The target was a VWFC domain-containing protein from Steinernema.

Target sequence: MNVLIPLFFAVLVSAQAERSYLPGSWSAWTNVCTDVCGLCGTTVRIRRCLAGTCVGDVREDTKERCGPELCPFPRRTCCGSAKPGREGKHIVCVEPANA

Starting nanobody, numbered sequentially along the chain: QVQLQESGGGLVQAGESLRLSCAASGGIFDLYIMGWFRQAPGKEREFVASIYVEVDLTYAMDFVKGRFTISRDNSKNTLYLQMNSLKPEDTAVYYCAASEDPTVRGKPEKWDYWGQGTQVTVSS

Computed backbone of the complex, before any changes:
Amino acid sequence: MNVLIPLFFAVLVSAQAERSYLPGSWSAWTNVCTDVCGLCGTTVRIRRCLAGTCVGDVREDTKERCGPELCPFPRRTCCGSAKPGREGKHIVCVEPANA
Amino acid sequence: QVQLQESGGGLVQAGESLRLSCAASGGIFDLYIMGWFRQAPGKEREFVASIYVEVDLTYAMDFVKGRFTISRDNSKNTLYLQMNSLKPEDTAVYYCAASEDPTVRGKPEKWDYWGQGTQVTVSS
Repeated sequence: MNVLIPLFFAVLVSAQAERSYLPGSWSAWTNVCTDVCGLCGTTVRIRRCLAGTCVGDVREDTKERCGPELCPFPRRTCCGSAKPGREGKHIVCVEPANA
Repeated sequence: QVQLQESGGGLVQAGESLRLSCAASGGIFDLYIMGWFRQAPGKEREFVASIYVEVDLTYAMDFVKGRFTISRDNSKNTLYLQMNSLKPEDTAVYYCAASEDPTVRGKPEKWDYWGQGTQVTVSS
């Protein structure tokens, strides 16, 4: 009788303690852009720790350009060397091929 | 539930500065992004600036770049908007907002939580 109760109790306590030391559960990475238009931004991916203790970074910066929609007036239409061009049936900011 | 409370609004002269605060409480650990919106009389609510929680990634609209700075104190769960060089055109009710969806941007209807607003009035 008492042996079963202590063993069951010890398993529950160990499970709670082990959860405190387990690697955490990360959310999926989500891509966000540092700007909204003009190919002016770069992609940053972000995540958050959902449970436990997570190892790793919450943020990774990339050099991948993003936000290709034309900027509305009064902003400059495209940033840097990007210019309006076709991408499929849409007009967006693109880098000129081989400067 | 997440609760947001703005403070720091008031009446100031053109060229002066104000700092708005937004205290967040409740289930704040689910928040990914916080931001400021404003609504002038007779106008729609307009996005001002945002910051991603825990990653200190910010975005601000061009009409306020160089004058307004968004920031967050993670230890106090408090969002700030430092407003410098204020103009009469900045007169509005300023709202703190937050979302559990990191992909929201400037559309007010996409944001999950809102404060009650704080009035900023800039006189010439």

All structures and outcomes here were computed, with each swap's effect inferred from a predicted complex rather than measured.

## Variant 1: four swaps in CDR1 and CDR2

Our model estimated that F29->W, Y32->Q, E54->M and L57->M together diminished binding. In the parent, F29 and Y32 had touched target R48, E54 had grazed target V58, and L57 had rested against target R59. The variant could not be placed reliably on the target, and no single swap could be blamed. The starting design remained the parent.

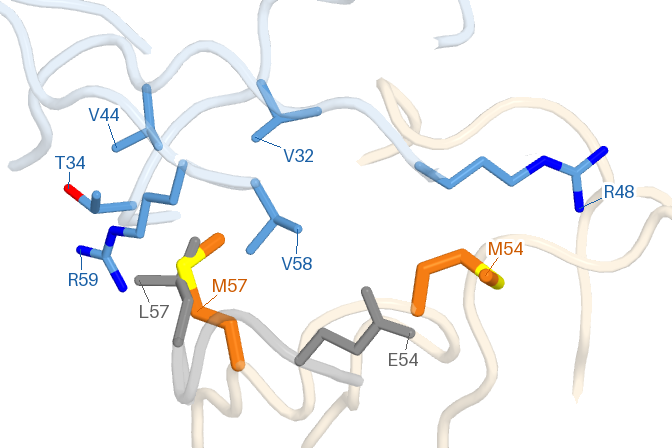
Binder swaps L57->M and E54->M are shown with old side chains in gray, new ones in orange, and target residues, including V44, R48, V58 and R59, in blue. Only one of the repeated predictions is pictured each time, with dashes for its possible hydrogen bonds; the description keeps to bonds found in a majority of the models.

## Variant 2: tryptophan at 29

On its own, F29->W seemed neutral for predicted binding and was not kept. Both residues hydrogen-bonded to target R48 through their backbone, a contact that needs no particular side chain.

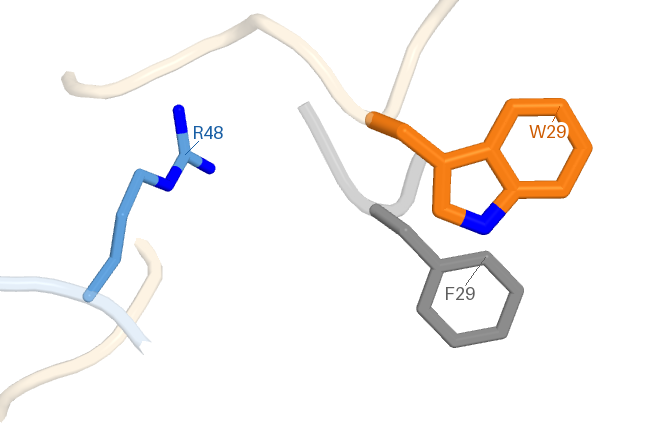
Binder swap F29->W is shown with target R48.

## Variant 3: leucine at 29

When F29->L was introduced, predicted binding was essentially unchanged, and the parent stayed. The backbone bond to target R48 survived again, suggesting that an aromatic ring added little here.

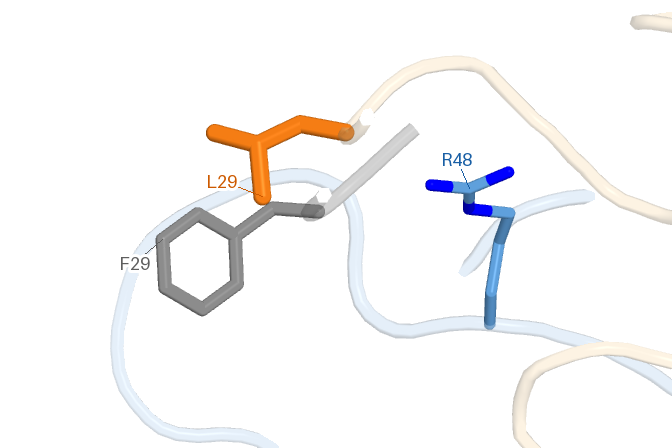
Binder swap F29->L is shown with target R48.

## Variant 4: valine at 106

The G106->V variant was predicted to bind more tightly than the parent. In CDR3, glycine had made no lasting contact, whereas valine just reached target V36. So light a touch may not explain the whole gain, and valine could also have stiffened the loop. This variant became the parent.

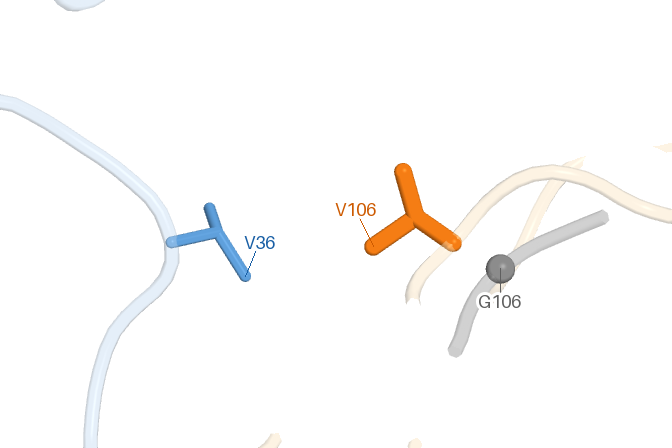
Binder swap G106->V is shown with target V36.

## Variant 5: serine at 56

The computed effect of D56->S on binding was negligible, so it was not carried forward. In CDR2, D56 had made a backbone hydrogen bond to target R59, while serine held no consistent contact. That bond appeared dispensable.

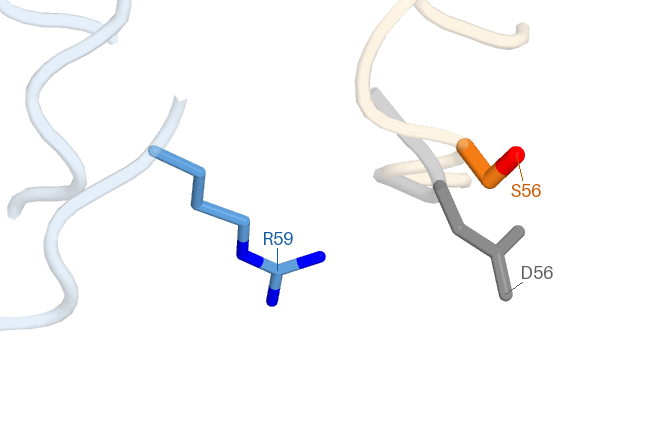
Binder swap D56->S is shown with target R59.

## Variant 6: phenylalanine at 55

I judged V55->F a loser for predicted binding, and the parent stayed. Phenylalanine lay against the same target residues as valine: I46, V58 and R59. Elsewhere, binder R105 gained a hydrogen bond to the backbone of target C33, and binder V106 settled against target V36. These contacts did not explain the loss, though the rigid ring may have fitted poorly.

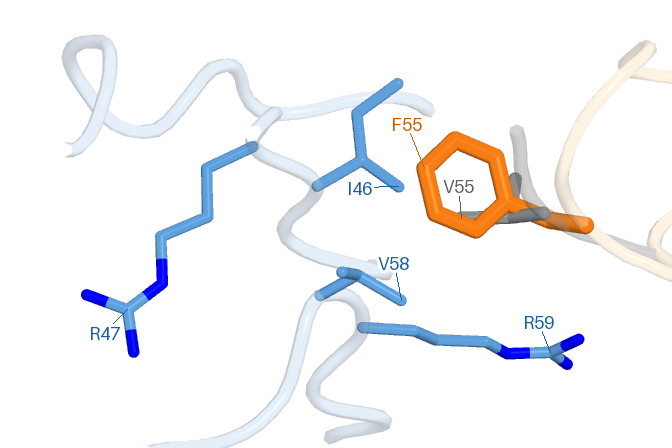
Binder swap V55->F is shown with target I46, R47, V58 and R59.

## Variant 7: glutamine at 55

Our model estimated that V55->Q boosted binding. Glutamine kept valine's packing against target I46, V58 and R59 and added hydrogen bonds to the backbone of target R47 and V58. Its own backbone bonded to target R59, while binder D56 lost its bond there.

Glutamine's flexible stem can pack while its amide tip pairs with exposed backbone, which probably explained the gain. Binder R105 also bonded to target C33, but that had happened with phenylalanine too. This variant became the parent.

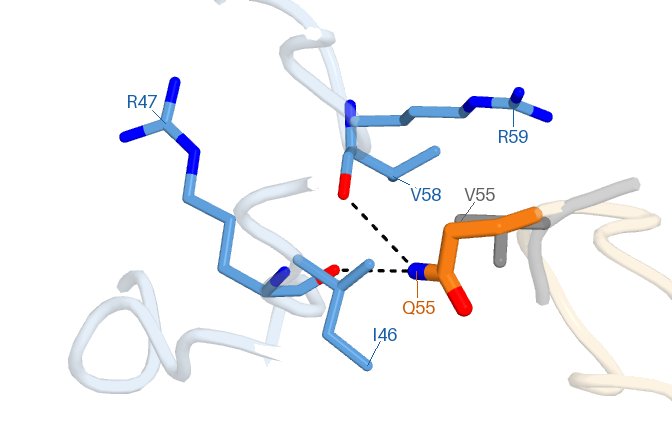
Binder swap V55->Q is shown with target I46, R47, V58 and R59.

## Variant 8: glycine at 103

T103->G seemed to hurt predicted binding and was dropped. This CDR3 threonine had only brushed target T30, and glycine lost even that. Such a small contact hardly accounted for the result, so added loop flexibility may have contributed.

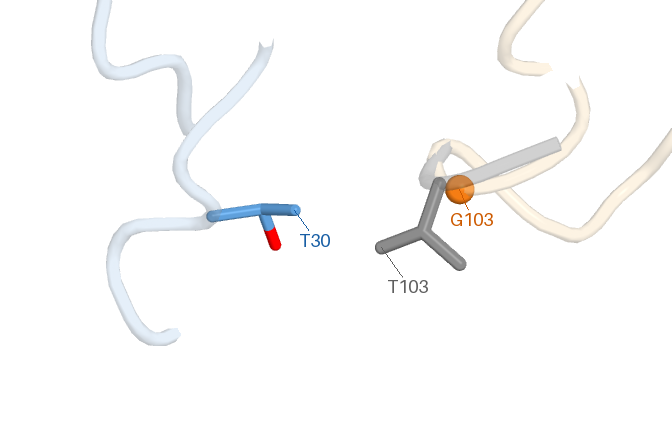
Binder swap T103->G is shown with target T30.

## Variant 9: valine at 54

With E54->V in the parent, modelled binding stayed about the same. Glutamate had packed against target R48 and formed a salt bridge with it, whereas valine packed against both R48 and target V58. Binder Q55 lost its backbone bond to target R59, and binder L57 lost its packing there. New nonpolar contact may have offset these losses. The swap was not kept.

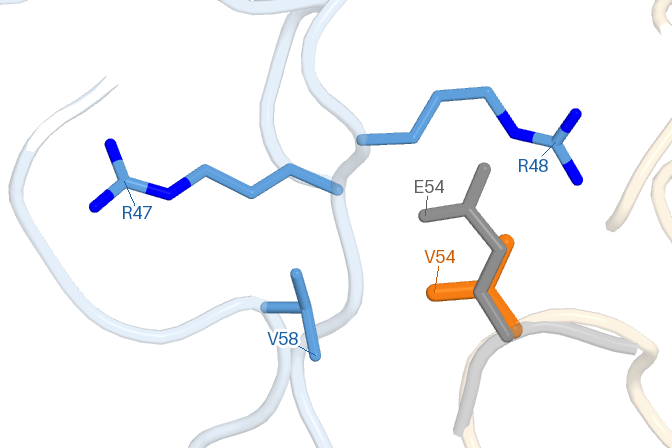
Binder swap E54->V is shown with target R47, R48 and V58.

## Variant 10: four swaps in CDR2 and CDR3

The variant carrying E54->D, Q55->V, E100->R and R105->I was predicted to bind less tightly than the parent. Aspartate kept the salt bridge to target R48 but lost the packing. V55 gave up glutamine's hydrogen bonds, I105 lost the bond to target C33, and position 100 had no stable contact either way.

Binder Y59 gained a bond to target R75 and binder V106 packed against target V36, while binder L57 left target R59. Undoing the helpful swap at 55 was a plausible cause, though not isolated here. The parent stayed.

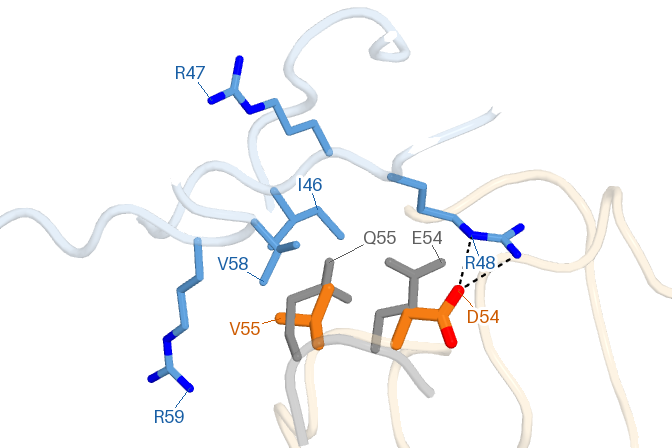
Binder swaps Q55->V and E54->D are shown with target I46, R47, R48, V58 and R59.

## Variant 11: glutamate at 57

The computed effect of L57->E on binding was strongly unfavorable. Leucine had nestled against target V44 and R59, and with glutamate no dependable binding arrangement emerged. Although an acid might seem a natural partner for arginine, it probably put a poorly tolerated charge on a nonpolar patch, near target D61. The swap was discarded.

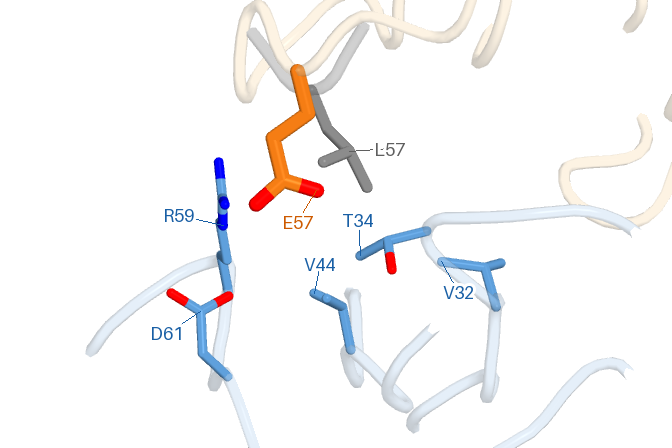
Binder swap L57->E is overlaid on the parent's pose, with target V32, T34, V44, R59 and D61.

## Variant 12: swaps in all three loops

I rated Y32->W, E54->V, Q55->A and T103->K together as neutral for predicted binding. Tryptophan extended tyrosine's contact with target R48 to I46 and R47. V54 traded the salt bridge for packing on target V58, and K103 bonded to the backbone of target N31. Alanine lost glutamine's side-chain hydrogen bonds and its contact with V58.

Binder Y59 again bonded to target R75, and binder L57 left target R59. Gains and losses may have cancelled, and the parent stayed.

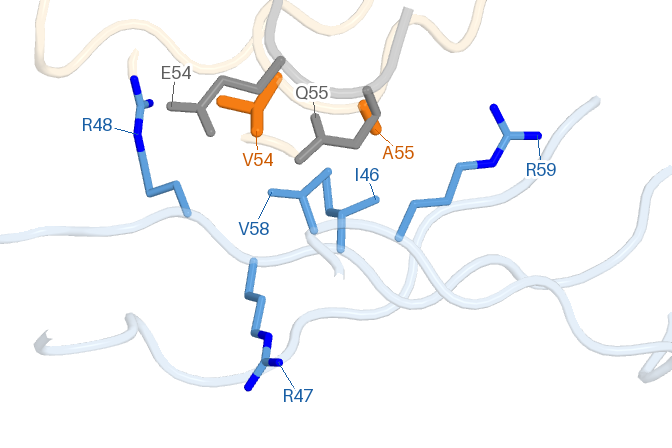
Binder swaps Q55->A and E54->V are shown with target I46, R47, R48, V58 and R59.

## Variant 13: serine at 30

Our model estimated that D30->S did not change binding, and it was not kept. The CDR1 aspartate had only skimmed target R48, while serine bonded to it through the backbone. A negative charge seemed unnecessary here.

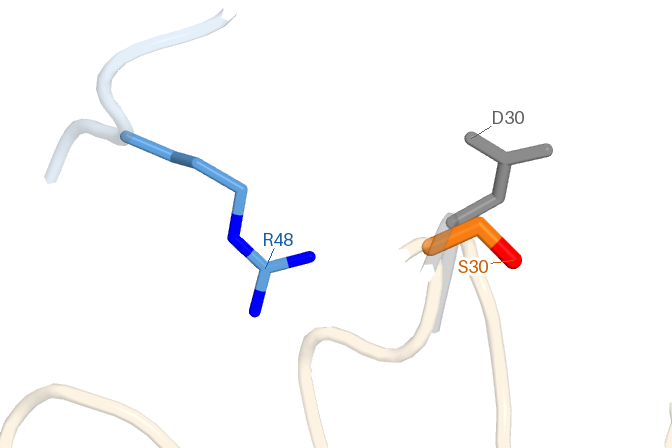
Binder swap D30->S is shown with target R48.

## Variant 14: methionine at 105

R105->M looked neutral for predicted binding. Arginine's hydrogen bond to the backbone of target C33 gave way to methionine packing on target V36. Binder V106 also packed there, and binder Y59 bonded to target R75. Polar and nonpolar contacts seemed comparably useful at this CDR3 position, and the parent stayed.

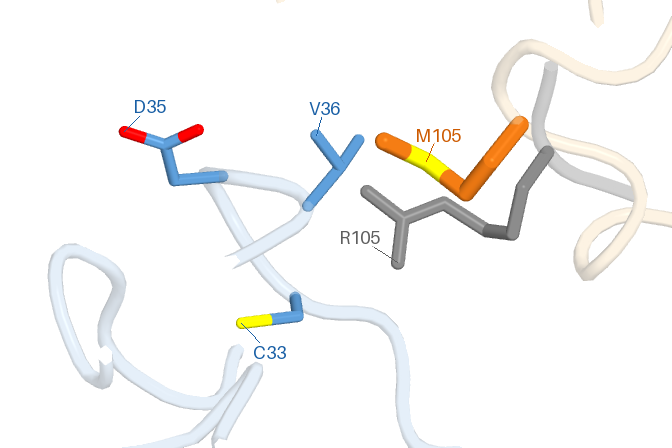
Binder swap R105->M is shown with target C33, D35 and V36.

## Variant 15: swaps at 28, 29, 32 and 54

When I28->T, F29->A, Y32->W and E54->V were introduced together, predicted binding improved. Position 28 had no lasting contact before or after, and A29 only grazed target R48, losing the backbone bond. Where tyrosine had reached just R48, tryptophan spread across target S27, I46, R47 and R48. V54 again exchanged the salt bridge for contact with target V58, while binder Q55 and L57 lost their backbone bond and packing, respectively, with target R59.

The broad tryptophan ring was a plausible contributor, especially as Q55 kept the side-chain bonds missing from variant 12. However, only E54->V had been tested alone, with no clear effect, so no single swap could take the credit. All four passed into the new parent.

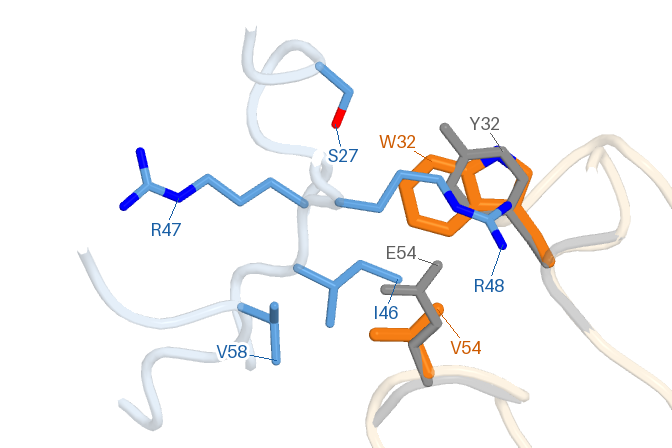
Binder swaps Y32->W and E54->V are shown with target S27, I46, R47, R48 and V58.

## Variant 16: swaps at 29, 55, 58 and 100

The variant with A29->S, Q55->A, T58->S and E100->R was expected to bind less tightly than the parent. S29 restored the backbone bond to target R48, and binder positions 58 and 100 made no persistent contact before or after. A55 lost the side-chain bonds to target R47 and V58, although it and binder D56 gained backbone bonds to target R59.

Binder V54 also lost contact with target V58, and binder L57 with target V44. Removing glutamine may have loosened CDR2, but the swaps could not be separated. None was kept.

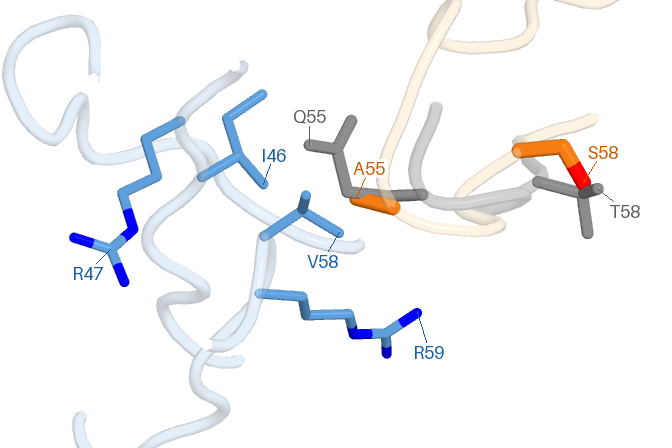
Binder swaps Q55->A and T58->S are shown with target I46, R47, V58 and R59.

## Variant 17: leucine at 52

Y52->L had no clear computed effect on binding, and the parent stayed. The CDR2 tyrosine had covered target V32 and I46, while leucine reached only I46. Binder P102 gained contact with that isoleucine too, perhaps compensating.

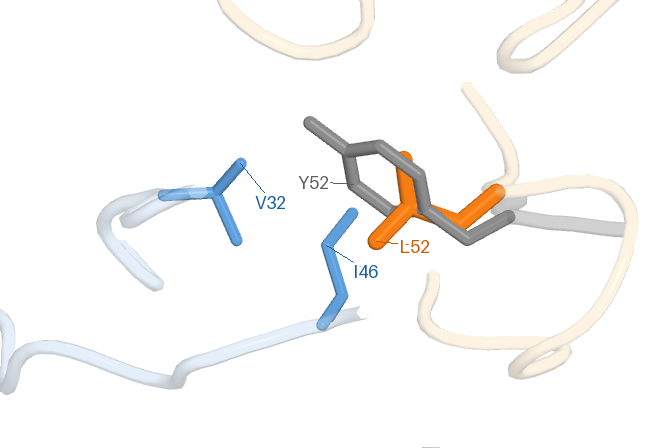
Binder swap Y52->L is shown with target V32 and I46.

## Variant 18: alanine at 108

I counted P108->A as neutral for predicted binding, and it was not kept. Neither residue stayed in contact with the target, and CDR3 apparently did not need proline's rigidity here.

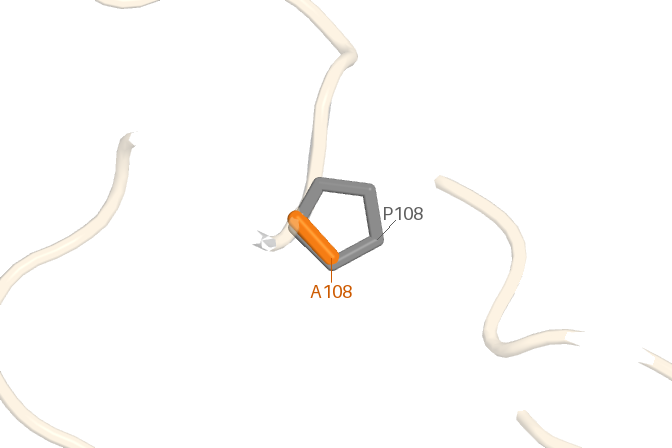
Binder swap P108->A is shown, with no target residue close enough to draw.

## What the predictions favor

The best design was variant 15, carrying I28->T, F29->A, Y32->W, E54->V, V55->Q and G106->V. It was predicted to bind far better than the starting design, with a confidently modelled interface.

Final sequence: QVQLQESGGGLVQAGESLRLSCAASGGTADLWIMGWFRQAPGKEREFVASIYVVQDLTYAMDFVKGRFTISRDNSKNTLYLQMNSLKPEDTAVYYCAASEDPTVRVKPEKWDYWGQGTQVTVSS

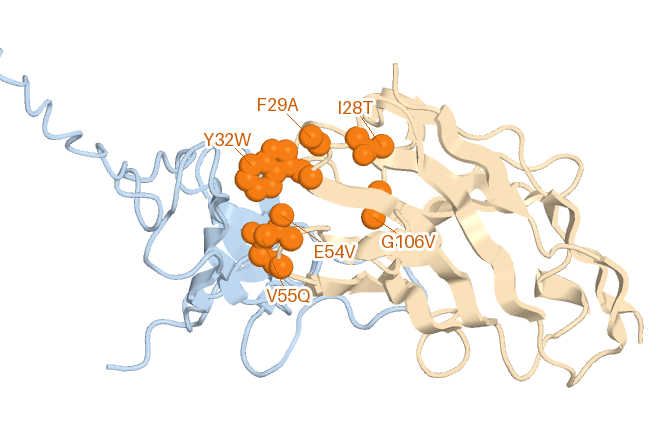
The final complex is shown with the target in pale blue, the binder in pale orange, and side chains that differ from the start as orange spheres.

The predictions favored a binder that covered target I46, R48, V58 and R59 while hydrogen-bonding to the nearby backbone. Glutamine at binder position 55 both packed and bonded, and leucine at 57 supplied nonpolar contact with target V44. Tryptophan at 32 and valine at 54 broadened the packing, though they were favored only as part of a group. Position 52 accepted tyrosine or leucine against target I46, and valine beat glycine at 106.

Binder L31, Y59, D62 and P102 completed the interface, contacting target R48, D35 and V36, R75, and T30, respectively, but were never varied. Binder positions 29, 30, 56, 105 and 108 tolerated the single swaps tried.

The predictions argued against glutamate at 57, phenylalanine at 55 and glycine at 103, and no variant that gave up Q55 improved on its parent. Despite the target's arginines, they favored packing and backbone hydrogen bonds over additional negative charge.